The target is an NYN domain-containing protein from Gemmatimonadota.

Target sequence: MPKTVCFLVDGFNVYHSLRQVESLTGHRVRWLDLRKLLGAHLQAIRNAMGERVDVSKICYFSALAHHLTTTDRDVVNRHCAYISALESTGVEVVLSKFKAKDVKCPSCGRQYKRHEEKETDVAIAVKLLDVLARGECDTVVLVTGDTDQIPAIRAAKGLFPRRKIGVGFPFMRHTRELAEVADFAFAIGQKEMERSQFPTEVTLADGTTVHKPSTW

Starting nanobody, numbered sequentially like the target: QVQLVESGGGVVQPGRSLRLSCAASGFDVGVSRMGWYRQAPGKQRELVASIQFFNGSTNYADSVKGRFTISRDNSKNTMYLQMNSLKPEDTAVYYCAKIGAGYRGSAYNYWGQGTQVTVSS

Structure prediction before any mutation:
């Protein structure tokens, strides 16, 4: 039987990479089909594992920006459409909440609120250890360039020394430190992001459709 | 883990009403699409109605339009199906579903255990 891979996708890191593709090329790439994109990289994973590998699970970690609906009424609707499209291909979506943080200006002493997403990194780290501990997959690939995951990777390698932990770097998100701690790594290029878009309309299991947002 | 718990099924006479409820947990209900399906004996499970919890957008099977109303309460993570003017052909097990949720690389609904609705004279 083929080995299995679980992908843990850092939605914010990928989003930043997609924006960089758009800035450099003018091509809109945010309507990204993660199953298609990550499936296109199975050969790199198979080469690193030395055997056949099939996808067991794709988890997408993000947060909805409810606090922005007062300035952009459609921001959450656009994200709901994308989440629905992802789920229609079997992607598990894990959403964290933005947290308001009181910040004091060092210059004037005035306090204000800043909304920071903090829990996505922890959720990814916990899921990494959880899927390995439960035996849900033979290897895990983190799709991120965020070095905050290094301790989680080290812990996973220590706890599960026979398992391989890979990193897929989104375009322009490569970090040397993360590549050095991973058992293998590969780059996700701009061309594959361009090739891996959902169709303009995606049909859900109930027969309704979601549409690519006009600004995407 | 996804949990979907239906309630409100029963036996009623034609022309009467029932209200089904589905309490949902284990995922972000407030931005999910959820629905009611039903399965009559010897038939395939079919969509009855669905709703997007965030914006309230609904979809109905033609056979129930004008008689059934789907709704949700975001504060309680609960979906409802108000079934008016019930007919014997509405007799089925009714299932709450999370629409389009994936498992092992395939899209499919998560299902509750179902609640029986029987319409008979």
């Amino acid at each position: 039987m083929p080995k299995t891979v679980c992908f843990l996708v850092d939605g914010f890191n990928v989003y930043h990479s997609l924006r960089q593709v758009e800035s450099l090329t003018g091509h809109r790439v945010r309507w990204l089909d993660l199953r298609k994109l990550l499936g296109a990289h199975l050969q790199a994973i198979r080469n690193a594992m030395g055997e056949r590998v099939d996808v067991s699970k794709i988890c997408y970690f993000s947060a909805l920006a409810h606090h922005l609906t007062t300035t952009d009424r459609d921001v959450v609707n656009r994200h709901c459409a994308y989440i629905s499209a992802l789920e229609s291909t079997g992607v598990e979506v894990v959403l964290s909440k933005f947290k308001a943080k009181d910040v004091k200006c060092p210059s004037c002493g005035r306090q204000y609120k800043r909304h920071e997403e903090k829990e996505t990194d922890v959720a990814i780290a916990v899921k990494l250890l959880d899927v390995l501990a439960r035996g849900e997959c033979d290897t895990v690939v983190l799709v991120t360039g965020d070095t905050d995951q290094i301790p989680a990777i080290r812990a996973a390698k220590g706890l599960f020394p026979r398992r391989k932990i890979g990193v897929g770097f989104p375009f322009m998100r490569h970090t040397r430190e993360l590549a050095e701690v991973a058992d293998f790594a590969f780059a996700i290029g701009q061309k594959e992001m361009e090739r891996s878009q959902f169709p303009t309309e995606v049909t859900l299991a109930d027969g309704t459709t979601v549409h690519k947002p006009s600004t995407w | 883990q996804v949990q979907l718990v239906e309630s409100g099924g029963g036996v009623v006479q034609p022309g009467r009403s029932l209200r089904l409820s589905c309490a949902a947990s284990g995922f972000d209900v407030g931005v999910s699409r959820m629905g009611w399906y039903r399965q009559a004996p010897g038939k395939q499970r079919e969509l009855v109605a669905s709703i997007q919890f965030f914006n309230g957008s609904t979809n109905y099977a033609d056979s129930v339009k004008g008689r059934f109303t789907i709704s949700r309460d975001n504060s309680k993570n609960t979906m409802y199906l108000q079934m008016n003017s019930l007919k014997p052909e509405d007799t089925a097990v009714y299932y709450c579903a999370k629409i389009g949720a994936g498992y092992r690389g395939s899209a499919y609904n998560y299902w509750g255990q179902g609640t029986q609705v029987t319409v008979s004279s």

All structures and binding outcomes here are computed predictions, not measurements.

## Design 1

Q: In the binder's CDR1, V31 rests against target L64 and C80. Would V31F be considered an affinity-maturing change?

A: No, it erodes predicted affinity. No reliable pose emerges, but the ring may be too bulky here. The starting nanobody remains the template, the best design so far.

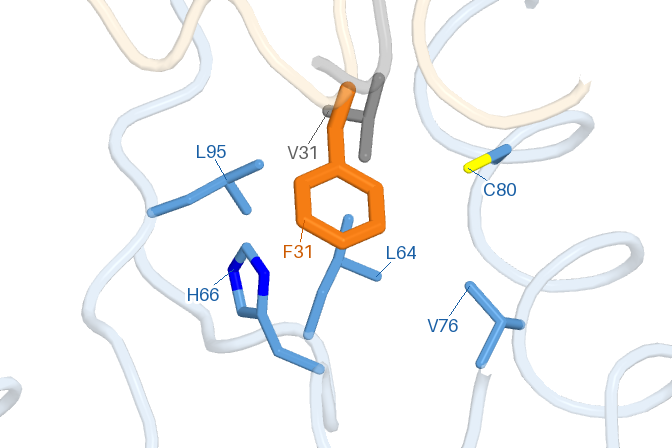
V31F near target L64 and C80, with the old side chain gray, the new one orange and target residues blue. Dashes in these pictures mark polar contacts in a single prediction; the text follows the consensus of the predictions, so the two can differ.

## Design 2

Q: In CDR3, I99 lies against target loop residues A205 and D206. Does the binder bind better with I99L?

A: No, predicted binding is worse, and the pose is uncertain. Leucine matches isoleucine in size, so branching may matter.

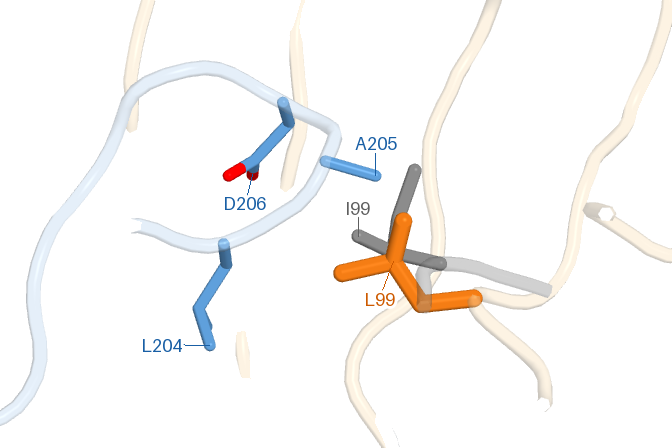
I99L beside target L204, A205 and D206.

## Design 3

Q: In CDR2, F54 contacts target H66, V76, N77 and C80. What does F54L do to target engagement?

A: Engagement is predicted to weaken. The binder cannot be placed reliably, though leucine plausibly covers less of the target helix than a flat ring does.

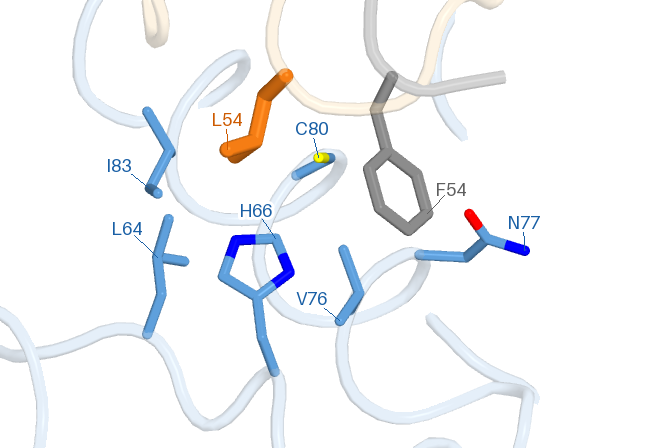
F54L with target H66, V76, N77 and C80.

## Design 4

Q: Binder R33 forms a salt bridge with target D206 and touches T208, while the backbone of binder G105 hydrogen-bonds to target R35. Is R33G with G105A predicted to strengthen or weaken binding?

A: It is predicted to weaken it greatly, leaving no dependable pose. Losing the charge pair is a likely cause, but the changes are not separated.

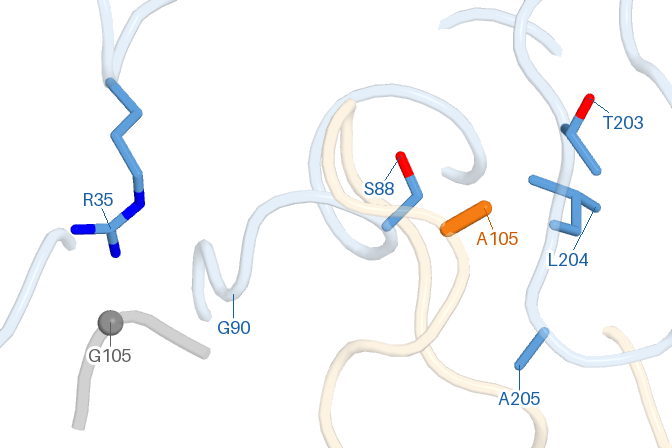
G105A laid onto the template's pose, near target R35, S88 and A205.

## Design 5

Q: Binder R33 pairs with target D206, and binder F54 covers the target helix around V76. Would R33N with F54A mature affinity?

A: No, modelled affinity falls sharply, and the pose is unresolved. Removing the charge, the ring or both could be responsible.

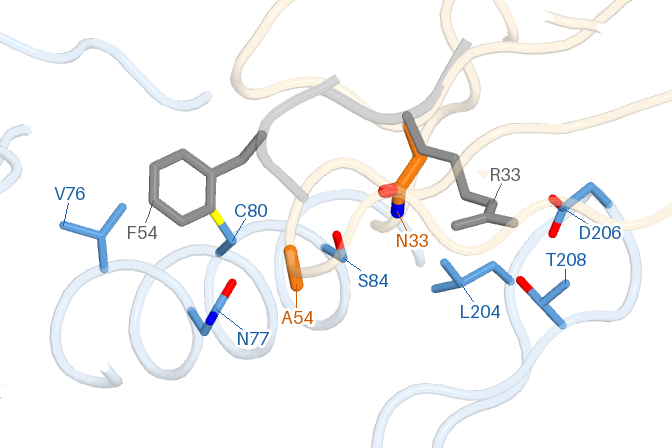
R33N and F54A laid onto the template's pose, with target V76, C80 and D206.

## Design 6

Q: Binder D28 grazes target L95, and binder N109 grazes target A205. Is binding better with D28L and N109V?

A: Yes, predicted binding is far better, and this becomes the template. L28 settles against target L95, while V109 still only skims A205. Binder F54 trades target H66 for L68 and R73. A hydrophobic neighbor probably suits L95 better than a carboxylate, although either change could supply the gain.

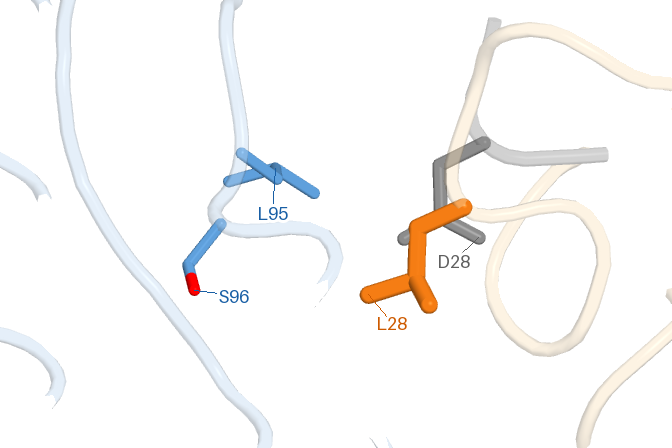
D28L beside target L95 and S96.

## Design 7

Q: In CDR1, G30 has no lasting target contact. How does G30L affect engagement?

A: Stronger engagement is predicted, and the template takes on L30. It only brushes target L64 and T69, but its neighbors adjust. Binder V31 trades target L64 for I83, binder Q52 gains C80, and binder F54 trades L68 for T69. The benefit may come from this repacking.

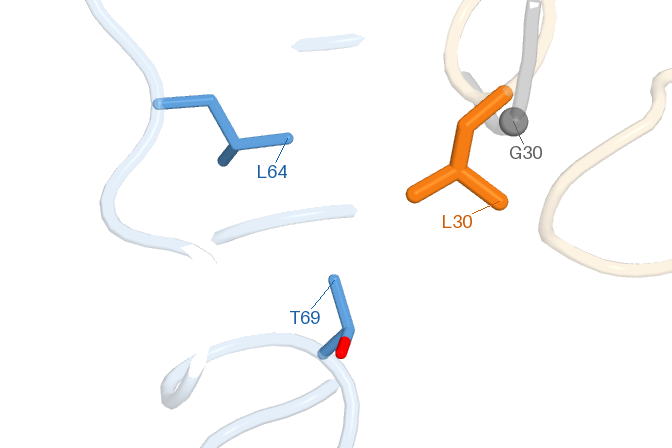
G30L beside target L64 and T69.

## Design 8

Q: Binder L30 brushes target L64 and T69, and Y108 in CDR3 leans on target S88. Should L30M with Y108H strengthen or weaken binding?

A: The pair is predicted to weaken it. M30 reaches target L68, but H108 holds no stable contact. Losing the tyrosine's packing may outweigh anything methionine adds.

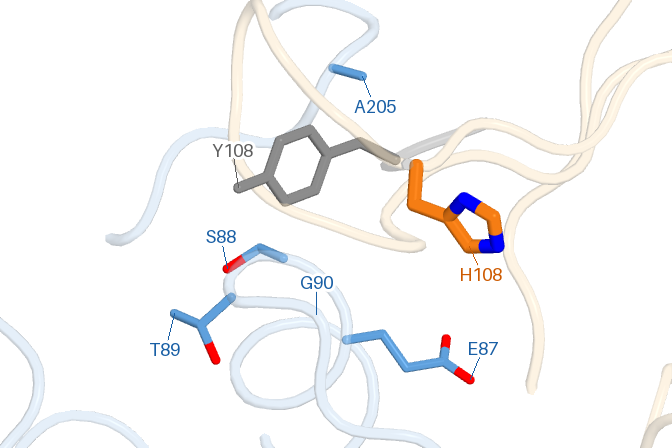
Y108H near target S88, T89 and G90.

## Design 9

Q: In the current template, binder G105 has no consistent target partner. Is G105N an affinity-maturing change?

A: No, predicted affinity stays about flat, and the change is not kept. N105 also finds no partner. A backbone hydrogen bond appears between binder A101 and target E87, without evident benefit.

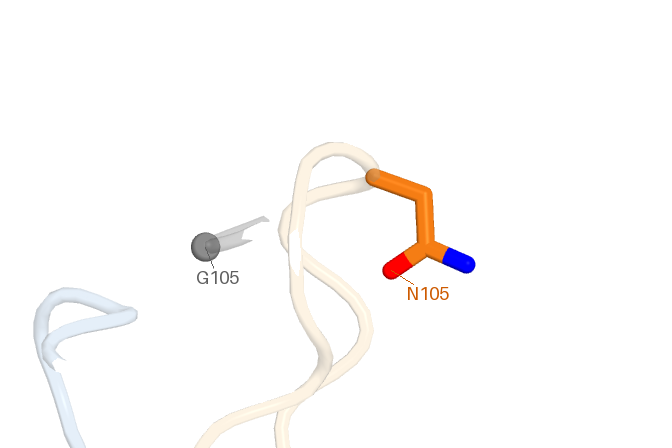
G105N, with the old binder laid onto the new pose and no target residue close enough to draw.

## Design 10

Q: In CDR3, A107 now lacks a stable target contact. Does the binder bind better with A107G?

A: Yes, computed binding improves, and G107 joins the template. Its faint contact with target A205 does not explain the gain. Glycine may let the loop adopt a more comfortable shape.

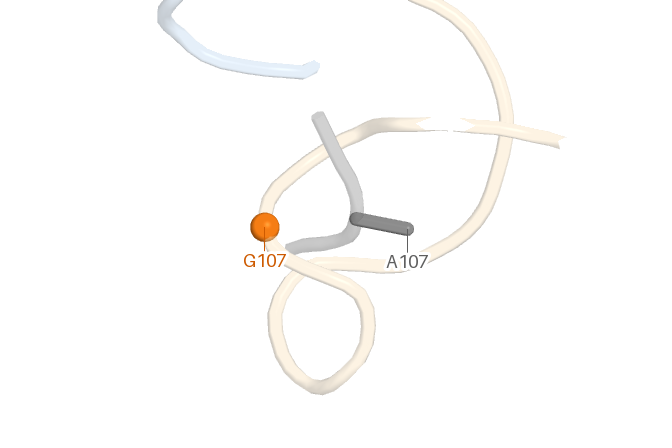
A107G, with the old binder overlaid on the new pose and no target residue within drawing range.

## Design 11

Q: Binder L30 skims target L64 and T69, and Q52 in CDR2 sits against target C80. What follows for engagement from L30Q with Q52W?

A: Much weaker engagement is expected. Q30 grazes target K97 and W52 still meets C80, but the pose shifts. Binder R33 loses its salt bridge to target D206 and its packing against T208, meeting L204 instead. The bulky tryptophan may displace the binder, though L30Q could contribute.

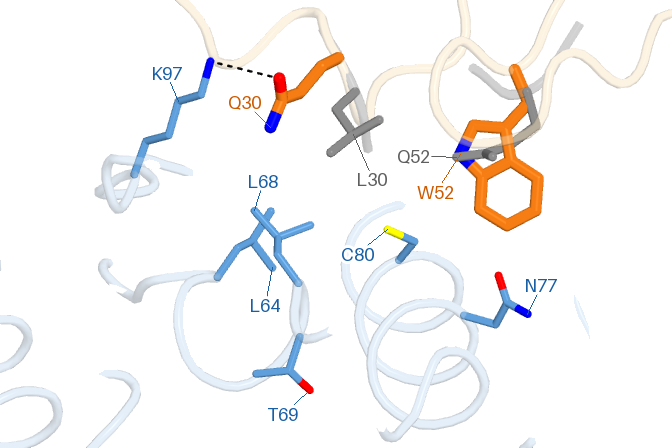
L30Q and Q52W with target L64, T69, C80 and K97.

## Design 12

Q: Binder L28 contacts target L64 and L95, and binder V31 contacts target C80 and I83. Is L28D with V31F predicted to strengthen or weaken binding?

A: It is predicted to weaken it severely. D28 stays against target L95 and hydrogen-bonds to H66. F31 spreads over target H66, T69, V76, C80 and L95 but leaves I83. Wider contact need not mean better fit: charge beside a hydrophobic patch and an oversized ring may both carry a cost.

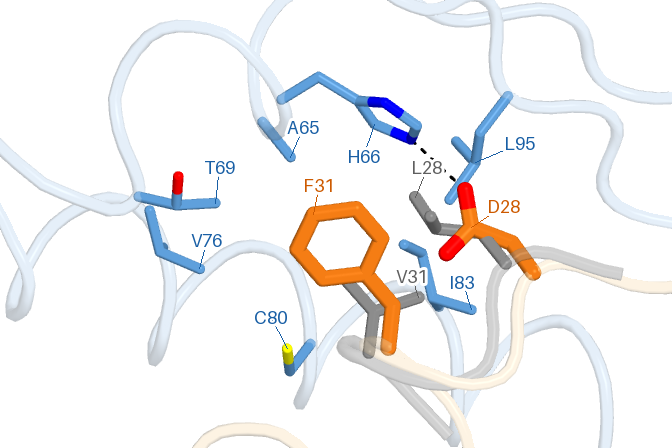
L28D and V31F among target H66, C80, I83 and L95.

## Design 13

Q: Binder F54 lies across target T69, R73, V76, N77 and C80, while binder I99 meets target A205 and D206. Would F54Y with I99R mature affinity?

A: No, predicted affinity drops steeply. With no trustworthy pose, the cause is unclear, though both changes put polar groups at nonpolar packing positions.

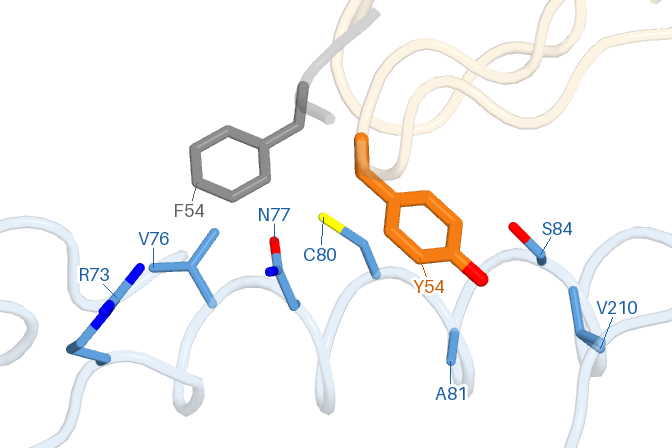
F54Y near target R73, V76, N77 and C80.

## Design 14

Q: Binder R33 pairs with target D206 and hydrogen-bonds to T208, while binder Y108 covers target S88, T89 and G90. Is binding better with R33N and Y108R?

A: No, modelled binding is far worse. N33 hydrogen-bonds to target D206 and T208, R108 finds no regular partner, and the pose shifts. Neutral hydrogen bonds may be a poor substitute for the salt bridge, but the lost tyrosine could matter as much.

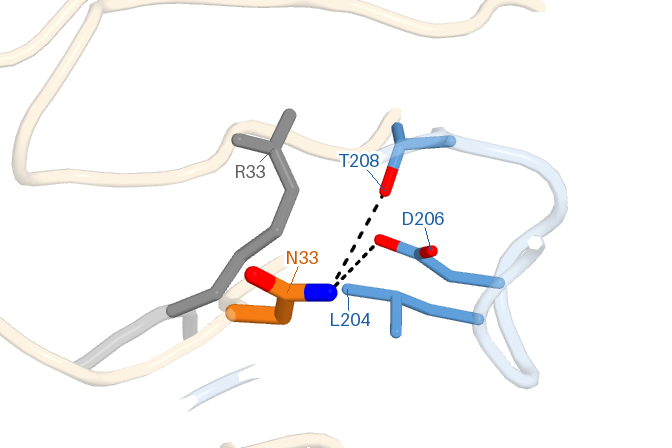
R33N beside target L204, D206 and T208.

## Design 15

Q: Binder F54 spans the target's helical surface from T69 to C80. What does F54Y alone mean for engagement?

A: Weaker engagement is predicted. Y54 keeps the same partners and adds a hydrogen bond to the backbone of target T69, so the contacts do not explain the loss. Stripping water from the hydroxyl may cost more than that bond returns.

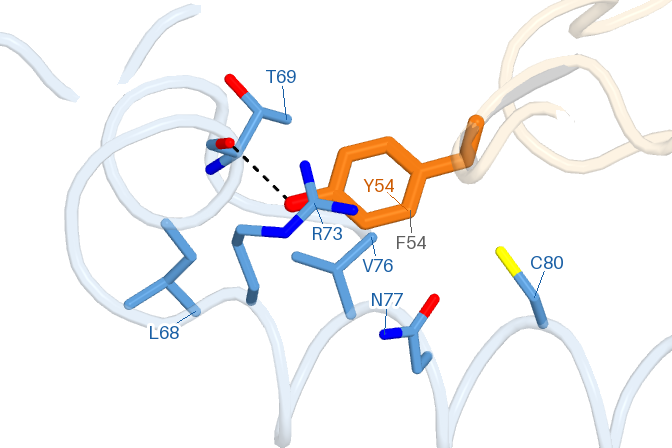
F54Y with target T69, R73, V76, N77 and C80.

## Design 16

Q: Binder Q52 rests on target C80. Should Q52L strengthen or weaken binding?

A: It is predicted to weaken it greatly. L52 hardly reaches C80, binder R33 loses its packing against target T208, and binder Y108 leaves target T89 and G90. Glutamine's reach or polarity may help seat the wider interface.

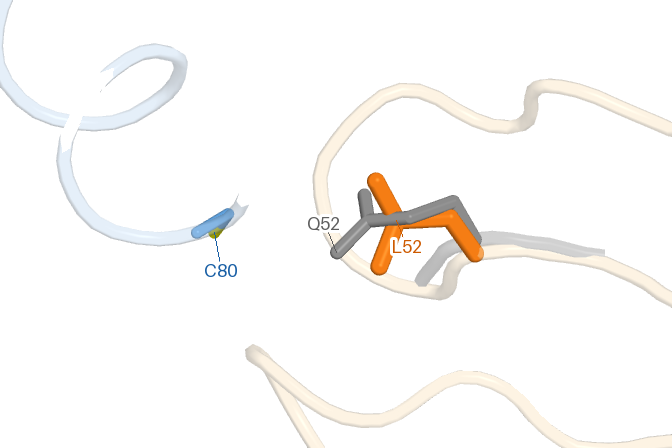
Q52L beside target C80.

## Design 17

Q: In CDR3, G100 lightly touches target E87. Would G100S count as affinity-maturing?

A: No, it erodes predicted affinity badly. S100 touches E87 just as lightly, while binder L28 loses target L64 and binder Y108 loses target T89 and G90. The loop may depend on glycine's small size or backbone freedom.

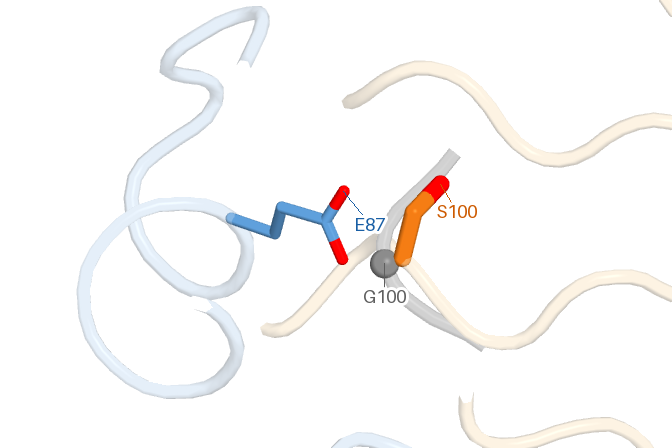
G100S beside target E87.

## What the target wants

The best overall is design 10, which carries D28L, G30L, A107G and N109V. It has a confidently modelled interface and is predicted to bind far better than the start.

Final sequence: QVQLVESGGGVVQPGRSLRLSCAASGFLVLVSRMGWYRQAPGKQRELVASIQFFNGSTNYADSVKGRFTISRDNSKNTMYLQMNSLKPEDTAVYYCAKIGAGYRGSGYVYWGQGTQVTVSS

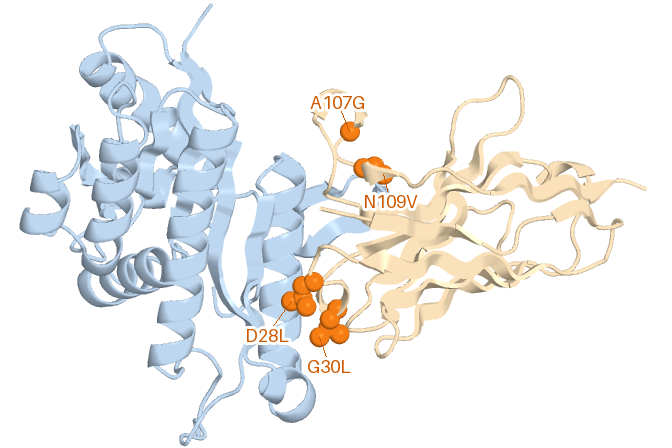
The final complex, with the target pale blue, the binder pale orange and side chains that differ from the start as orange spheres.

At the target's D206 loop, the predictions favor a positive arginine at binder position 33, supported by a hydrogen bond from S50 and packing from L47 and I99. Against the target helix around N77 and C80, they favor a compact V31, a long polar Q52 and a plain aromatic F54 on the binder, with N55 adding a hydrogen bond. Binder K98 pairs with target E87, and binder Y108 covers target S88 to G90. Of these binder residues, L47, S50, N55 and K98 are never varied, and R33 and Y108 change only alongside other positions.

Near target L64 and L95, the predictions favor leucines at binder positions 28 and 30, although L28 shares its credit with V109. They also favor glycines at CDR3 positions 100 and 107. They argue against removing the charge at binder position 33, placing a ring at 31, shrinking or hydroxylating F54, and substituting leucine for Q52 or I99.